# Editing a nanobody against NrdH-redoxin

The target is bacterial NrdH-redoxin: MLNLYCATWCPDCKATVAYLNDKKISYNYIDIEKQPEDIVQKVVEVNGGDDWSVPTFENNGKWIGGQNFSKNKIPEYLKEIGI

The starting nanobody, numbered sequentially along its chain: QVQLQESGGGLVQAGGSLRLSCAASGSIFRFSPRGWYRQAPGKEREFVAGISYFGRTLYADSVKGRFTISRDNAKNTVYLQMNSLKPEDTAVYYCAVPRPGRRFSVSTFISNPDYWGQGTQVTVSS

In silico complex, binder last:
């Protein structure tokens, strides 16, 4: 199942949620502002170790970070992680 | 909304030290980077130092080796330790935070901070 790491104030996250809802794709919304630091540090690592970026996608141990996010590429991100 | 409050400025002789503080309140930007900028009279604001939530730092070349940025995440406060101060360090020092809705990286912080404090004056006499 897709785990979507997001912040509620992030326009790219809002666009991603809108896309997933429109396509009826199931997902777990994970608010990064409310996570323990070890979870946030994992998202930082996925995004190259500098700081975190959102949205960050995870499914079955496959990750795509948000540093190069483009909303037009959401279908490609989902395919890459097995959605 | 973010509220930023700088403190610790003042008058100091060349070669002296000052420590600036910037407390943030009211924000949902728990993991945002923080930074310091300065503006001397008649000049544009310039980047001084930045720090990520997890401690990665970046410095302007003019202050490298003399200034140290740090943060206390529990107190939501960032510090700038300024040693070996020179008259050319005289400026108003501003604490800054990027606007939410973009990824937060200390390297992108340099180009477009969006929230500023009121500033604190640092004056270094010869």
């Amino acid at each position: 199942m897709l785990n979507l790491y997001c912040a509620t104030w992030c326009p790219d996250c809002k666009a991603t949620v809108a896309y997933l809802n429109d396509k009826k794709i199931s997902y777990n919304y994970i608010d990064i502002e409310k996570q323990p630091e070890d979870i946030v540090q994992k998202v930082v690592e996925v995004n190259g170790g500098d700081d975190w970026s959102v949205p960050t996608f995870e499914n079955n141990g496959k990750w795509i970070g948000g540093q190069n996010f483009s909303k037009n590429k959401i279908p490609e991100y989902l395919k890459e992680i097995g959605i | 909304q973010v509220q930023l409050q700088e403190s610790g400025g003042g008058l100091v002789q060349a070669g002296g030290s000052l420590r600036l503080s910037c407390a943030a309140s009211g924000s949902i930007f728990r993991f945002s980077p923080r930074g310091w900028y300065r503006q001397a009279p008649g000049k544009e604001r310039e980047f001084v130092a930045g720090i990520s939530y997890f401690g990665r730092t970046l410095y302007a070349d003019s202050v490298k080796g003399r200034f140290t940025i740090s943060r206390d995440n529990a107190k939501n406060t960032v510090y700038l330790q300024m040693n070996s101060l020179k008259p050319e360090d005289t400026a108003v020092y501003y604490c800054a935070v990027p606007r939410p809705g973009r990824r937060f990286s200390v390297s992108t912080f340099i180009s477009n901070p969006d929230y500023w404090g009121q500033g604190t004056q640092v004056t270094v006499s010869s």

All structures and binding effects described here are computed, and none is measured.

## Mutant 1: F31I, S105K, V106Y

Against the starting design, F31I, S105K and V106Y leave predicted binding about the same. In CDR1, Ile31 keeps phenylalanine's packing against target Glu33, Val40 and Trp52, adding Ile32 and a backbone hydrogen bond to Trp52. Both edited CDR3 positions lose their faint target contacts. The pose shifts, and binder Gly101 gains a backbone hydrogen bond to target Ser53. The starting design remains the running best.

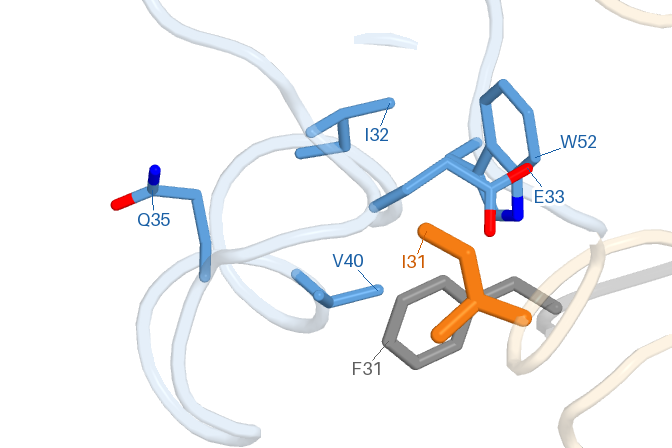
F31I near target Ile32, Glu33, Val40 and Trp52, with the old side chain gray, the new one orange and target residues blue. The close-ups each come from a single predicted structure, whose polar contacts are dashed; a bond that most other predictions lack is treated as absent in the text.

## Mutant 2: Y53R

Y53R is predicted to diminish binding and is dropped. Tyr53 in CDR2 lies against target Glu37 and hydrogen-bonds to it. Arginine could in principle pair with that acid, yet the mutant has no reliable pose, which suggests that the ring's fit matters more than charge.

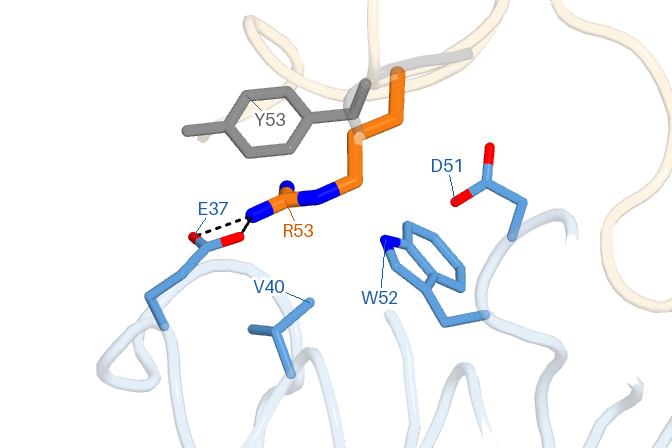
Y53R beside target Glu37, Val40, Asp51 and Trp52.

## Mutant 3: I28V, R30E, F104N

With I28V, R30E and F104N, computed binding goes down, so none is kept. Binder Ile28 and Phe104 originally rest on target Trp9, with Phe104 also meeting target Trp52, while binder Arg30 hydrogen-bonds to the target backbone at Glu33 and Gln35. No dependable pose emerges. Reduced hydrophobic cover or a new acid near Glu33 could be responsible.

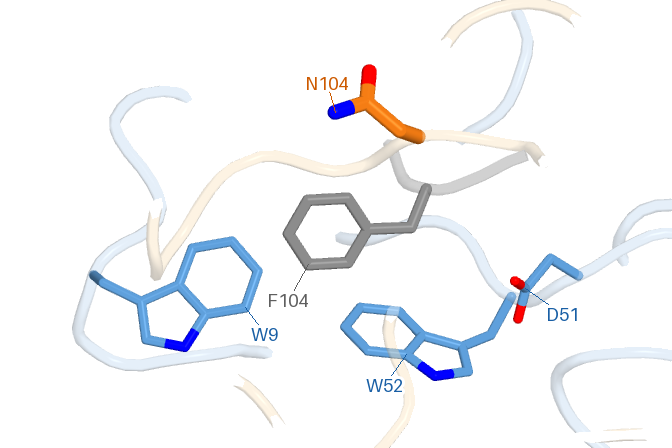
F104N, laid onto the earlier pose, near target Trp9, Asp51 and Trp52.

## Mutant 4: S52R, S105R

S52R with S105R is predicted to be harmless but brings no gain, and the running best stands. Arg52 in CDR2 turns a glancing contact with target Asp50 and Asp51 into packing and a hydrogen bond to the Asp50 backbone. However, binder Arg56 stops packing against Asp50, so one contact may simply replace another. Binder Arg105 finds no lasting partner.

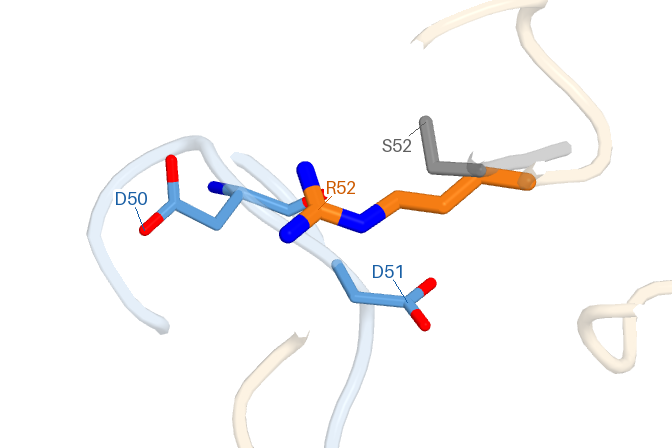
S52R beside target Asp50 and Asp51.

## Mutant 5: S52E, S105E

Predicted binding is weaker with S52E and S105E, and both are discarded. The original serines sit at the edge of the target's Asp50–Asp51 loop. The mutant cannot be placed with confidence, plausibly because this acidic loop repels glutamates where it tolerates arginines.

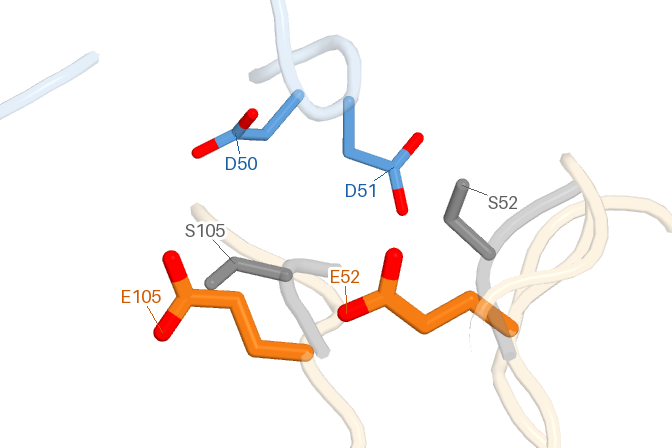
S52E and S105E near target Asp50 and Asp51.

## Mutant 6: F31Y

F31Y is predicted to boost binding greatly and becomes the running best. Tyr31 retains the ring's packing against target Glu33, Val40 and Trp52 and extends it to Gln35 and Glu37, hydrogen-bonding to the backbone of both. Its own backbone bonds to target Glu33 and Trp52. Binder Ser32 also gains hydrogen bonds to Glu33, and binder Arg99 reaches target Pro11. The added hydroxyl appears to anchor CDR1 without sacrificing hydrophobic contact.

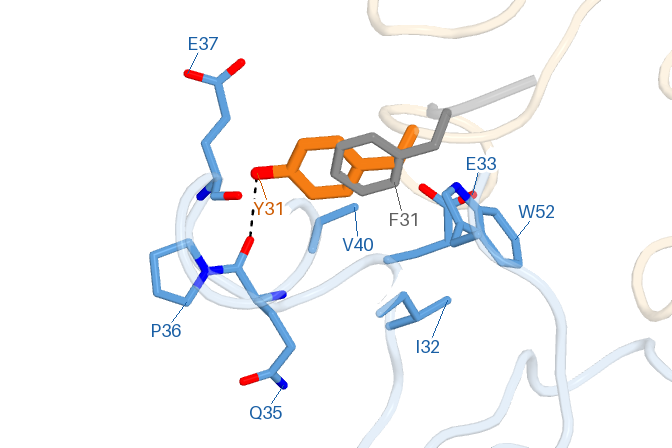
F31Y among target Glu33, Gln35, Glu37, Val40 and Trp52.

## Mutant 7: F29L, S52T

Computed binding goes up with F29L and S52T, and both are carried forward. Binder Leu29 only grazes target Trp9, where phenylalanine packs, and binder Thr52 meets target Asp51 as serine does. Binder Arg102 picks up target Gln67, while some packing elsewhere disappears. These contacts do not readily explain the gain.

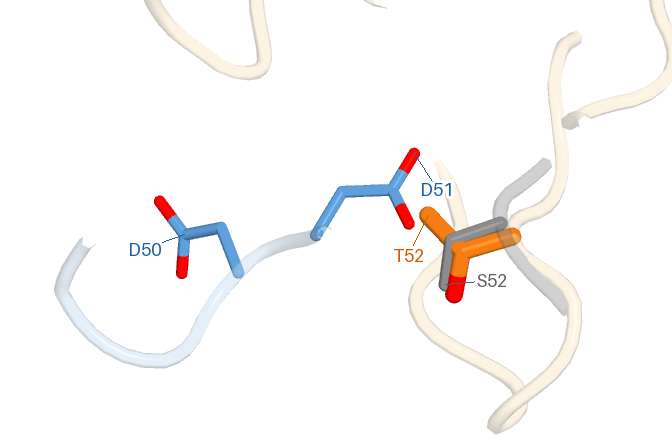
S52T beside target Asp50 and Asp51.

## Mutant 8: R30S, Y31F

R30S with Y31F is predicted to be very harmful and is dropped. No credible pose remains. Binder Arg30 holds target Glu33 through its backbone, which serine could also do, whereas Phe31 lacks the hydroxyl that bonds to target Gln35 and Glu37. That loss is a likely cause, though R30S may contribute.

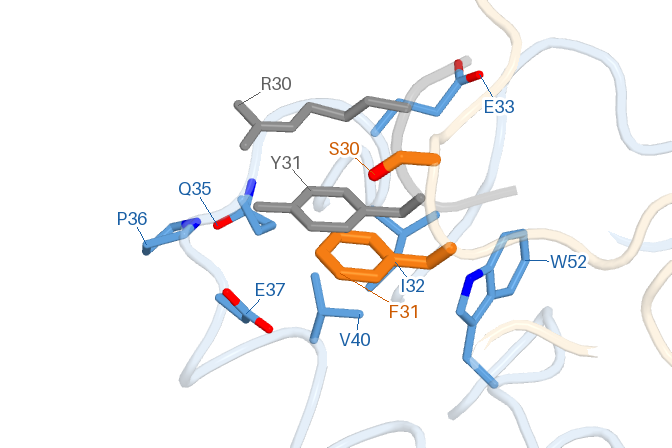
Y31F and R30S near target Glu33, Gln35, Glu37 and Trp52.

## Mutant 9: I28T, P100F, F104Q

Together, I28T, P100F and F104Q weaken predicted binding and are not kept. Binder Thr28 gains target Trp9, and binder Phe100 keeps Trp9 but loses proline's contact with target Trp52. Binder position 104 moves from target Asp50 to Asp51 and Trp52. Losing the rigid proline may unsettle CDR3, where Arg102 also releases target Gln67.

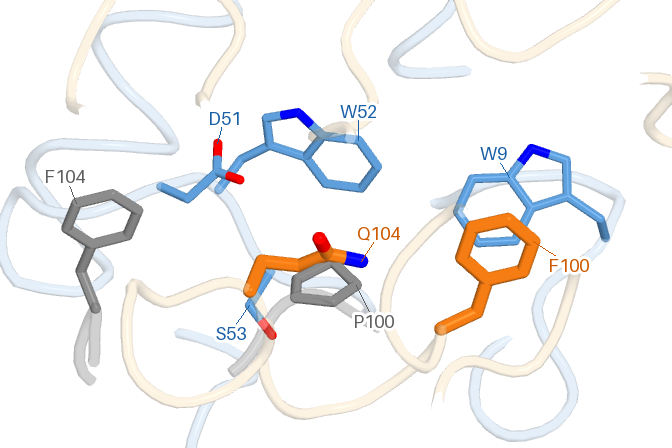
F104Q and P100F near target Trp9, Asp51 and Trp52, with the old binder laid onto the new pose.

## Mutant 10: Y31N, F54P, D114F

Computed binding goes down sharply with Y31N, F54P and D114F, leaving the running best unchanged. The edits remove both the Tyr31 ring and the CDR2 ring that covers target Val40, Gln41 and Val44, while binder Asp114 has only a marginal contact with target Trp9 to lose. The pose is uncertain, and lost aromatic packing is a reasonable explanation.

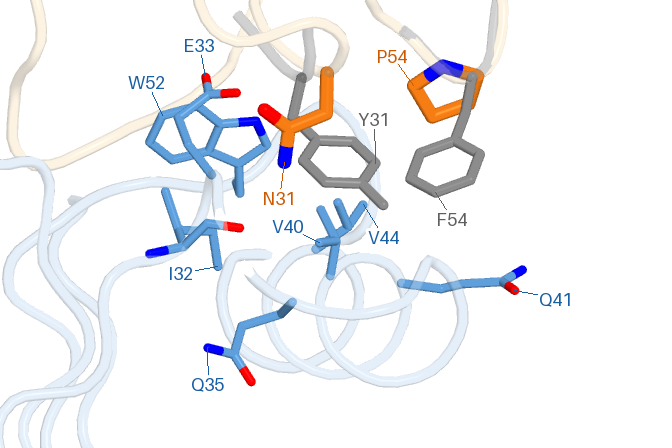
Y31N and F54P, laid onto the earlier pose, near target Glu33, Val40, Gln41, Val44 and Trp52.

## Mutant 11: I28T, F54L

Predicted binding is much weaker with I28T and F54L, so both are set aside. The mutant yields no trustworthy pose. Since binder Ile28 only brushes target Glu33, suspicion falls on F54L: leucine is hydrophobic but may lack the broad face needed to cover the target helix at Val40, Gln41 and Val44.

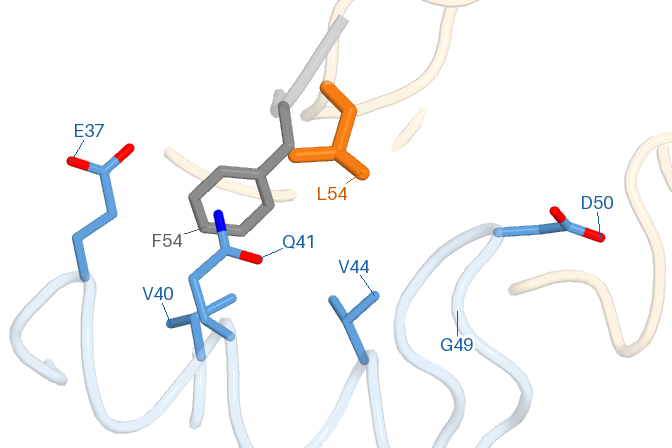
F54L beside target Val40, Gln41 and Val44.

## Mutant 12: F54L, G101A, F104I

F54L, G101A and F104I are predicted to diminish binding severely and are discarded. In the running best, Gly101 bonds through its backbone to target Ser53, and binder Phe104 lies against target Asp50. The pose is again unresolved. The recurrence of F54L points toward the missing ring, although no mutant tests it alone.

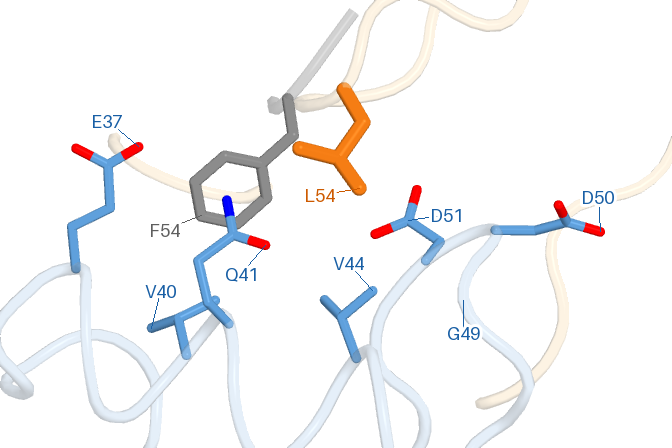
F54L with target Val40, Gln41, Val44, Asp50 and Asp51.

## Mutant 13: S32D

S32D alone is predicted to be very harmful, so serine stays. Ser32 in CDR1 hydrogen-bonds to target Glu33. Aspartate replaces that donor with a negative charge next to another, which probably explains why no convincing pose forms.

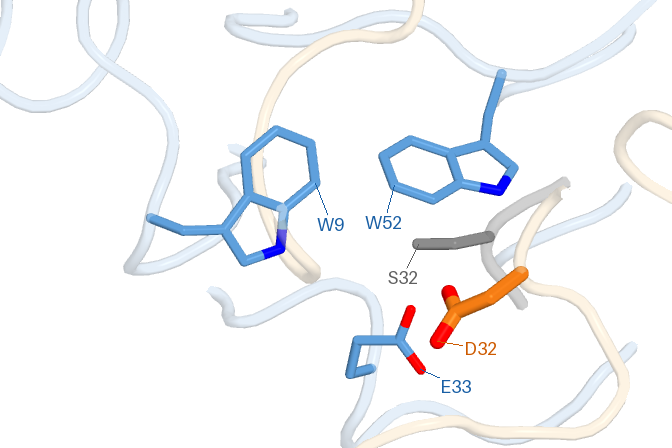
S32D, laid onto the earlier pose, near target Trp9, Glu33 and Trp52.

## Mutant 14: G101F, T108R, D114L

G101F, T108R and D114L are predicted to be helpful, and this mutant becomes the running best. Binder Leu114 settles against target Trp9, a natural partner for a nonpolar side chain. The backbone hydrogen bond to target Ser53 passes from binder position 101 to Arg102, which gives up its bond to target Phe69. Binder Phe101 only skims the target, Arg108 makes no stable contact, and Phe54 extends to target Glu37. The Trp9 packing may drive the gain, but no edit is isolated.

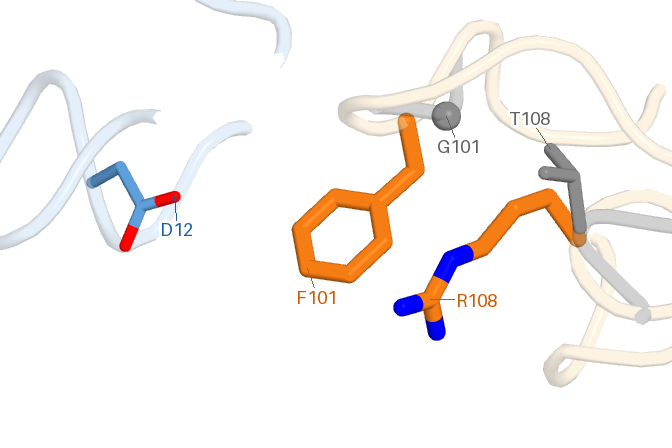
G101F and T108R, shown with target Asp12.

## Mutant 15: R30S, Y31H

With R30S and Y31H, computed binding goes down steeply, and neither is kept. Binder Ser30 still hydrogen-bonds to target Glu33. His31 preserves much of tyrosine's packing, but its side chain bonds to the target backbone at Ile32 instead of Gln35 and Glu37. Histidine seems too short to reach them. Binder Leu29 and Phe54 also lose some packing.

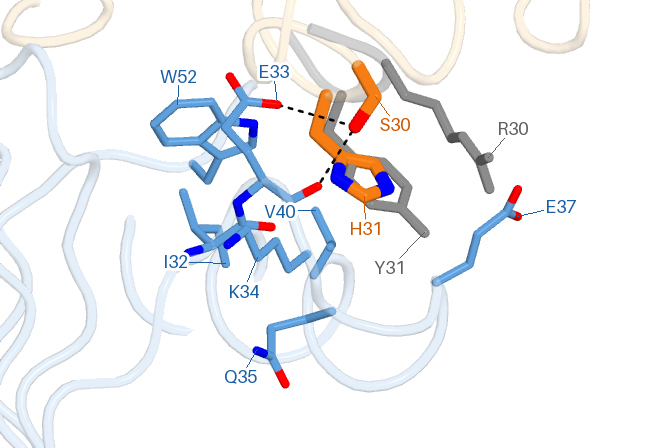
Y31H and R30S near target Ile32, Glu33, Gln35 and Glu37.

## Mutant 16: Y31H, P100V

Y31H with P100V is predicted to diminish binding and is dropped. Binder Val100 preserves proline's contacts with target Trp9 and Trp52, while His31 again misses target Gln35 and Glu37, making it the likelier cause. The milder decline than in mutant 15 hints that R30S carries its own cost or that P100V partly compensates.

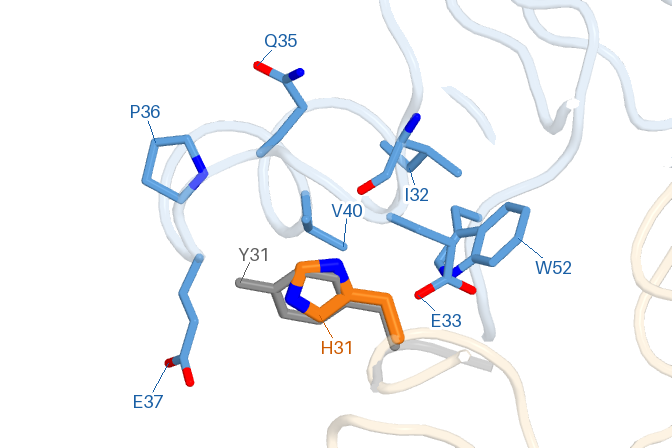
Y31H among target Ile32, Glu33, Gln35, Glu37 and Trp52.

## Mutant 17: F104R

F104R leaves computed binding essentially level and is not adopted. Arg104 in CDR3 gives up packing against target Asp50 and only just reaches target Asn68. Other contacts rearrange, with binder Arg99 leaving target Trp9 and binder Tyr31 packing against target Gln35. A ring at position 104 appears dispensable.

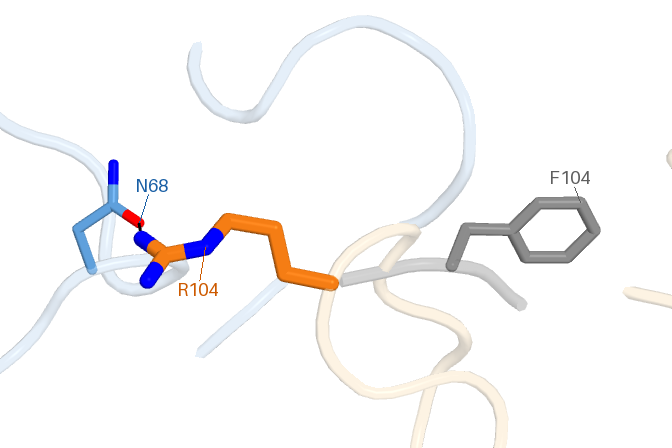
F104R near target Asn68, with the old binder laid onto the new pose.

## Mutant 18: Y31R, R99L

Predicted binding is far weaker with Y31R and R99L, and both are discarded. Binder Arg31 keeps the hydrogen bond to target Gln35 but loses Glu37, and neighboring binder Ser32 no longer bonds to target Glu33. In CDR3, Leu99 touches target Trp9 more lightly than arginine does. A loosened CDR1 network may account for much of the loss.

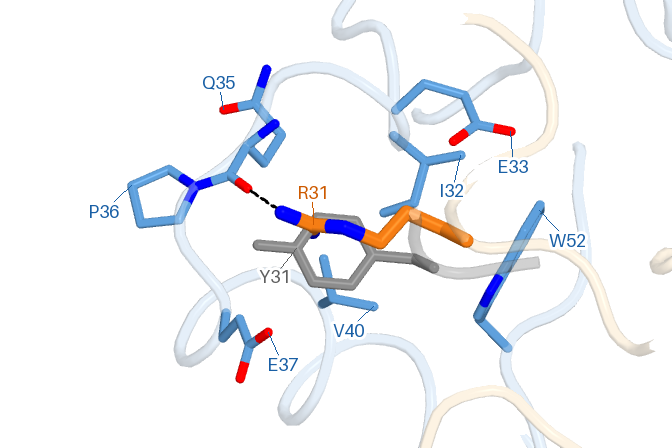
Y31R among target Glu33, Gln35, Glu37, Val40 and Trp52.

## The final design

The overall best carries F29L, F31Y, S52T, G101F, T108R and D114L. Its modelled interface is confident, and its predicted binding is far stronger than that of the starting design.

Final sequence: QVQLQESGGGLVQAGGSLRLSCAASGSILRYSPRGWYRQAPGKEREFVAGITYFGRTLYADSVKGRFTISRDNAKNTVYLQMNSLKPEDTAVYYCAVPRPFRRFSVSRFISNPLYWGQGTQVTVSS

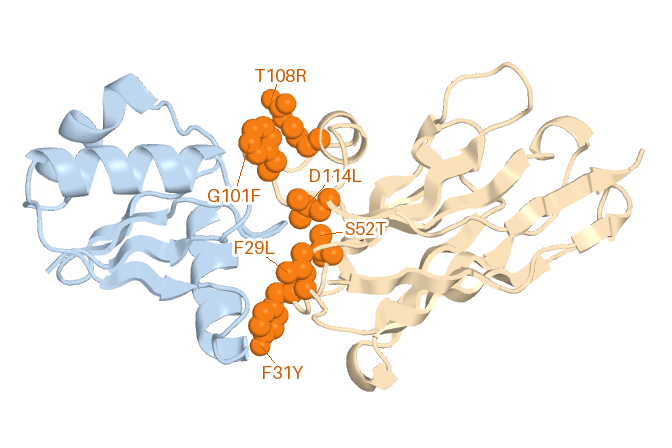
The final complex, with the target pale blue, the binder pale orange and side chains that differ from the start as orange spheres.

## What this target wants from a binder

Above all, the predictions favor tyrosine at binder position 31, with its ring against target Glu33, Val40 and Trp52 and its hydroxyl reaching the backbone of Gln35 and Glu37. Beside it, they favor a small neutral donor, Ser32, for target Glu33. In CDR2, they favor aromatic Tyr53 and Phe54 along the target helix from Glu37 to Val44, while binder Arg56 forms a salt bridge with target Asp50.

CDR3 appears more adaptable. Its Arg99, Pro100 and Leu114 pack around target Trp9, its Arg102 pairs with target Asp12, and position 104 accepts either phenylalanine or arginine.

The predictions disfavor acidic side chains facing target Glu33, Asp50 or Asp51, and designs that replace binder Tyr31, Tyr53 or Phe54. Adding positive charge near the target's acids is not enough in itself: shape and well-placed hydrogen bonds seem to count for more.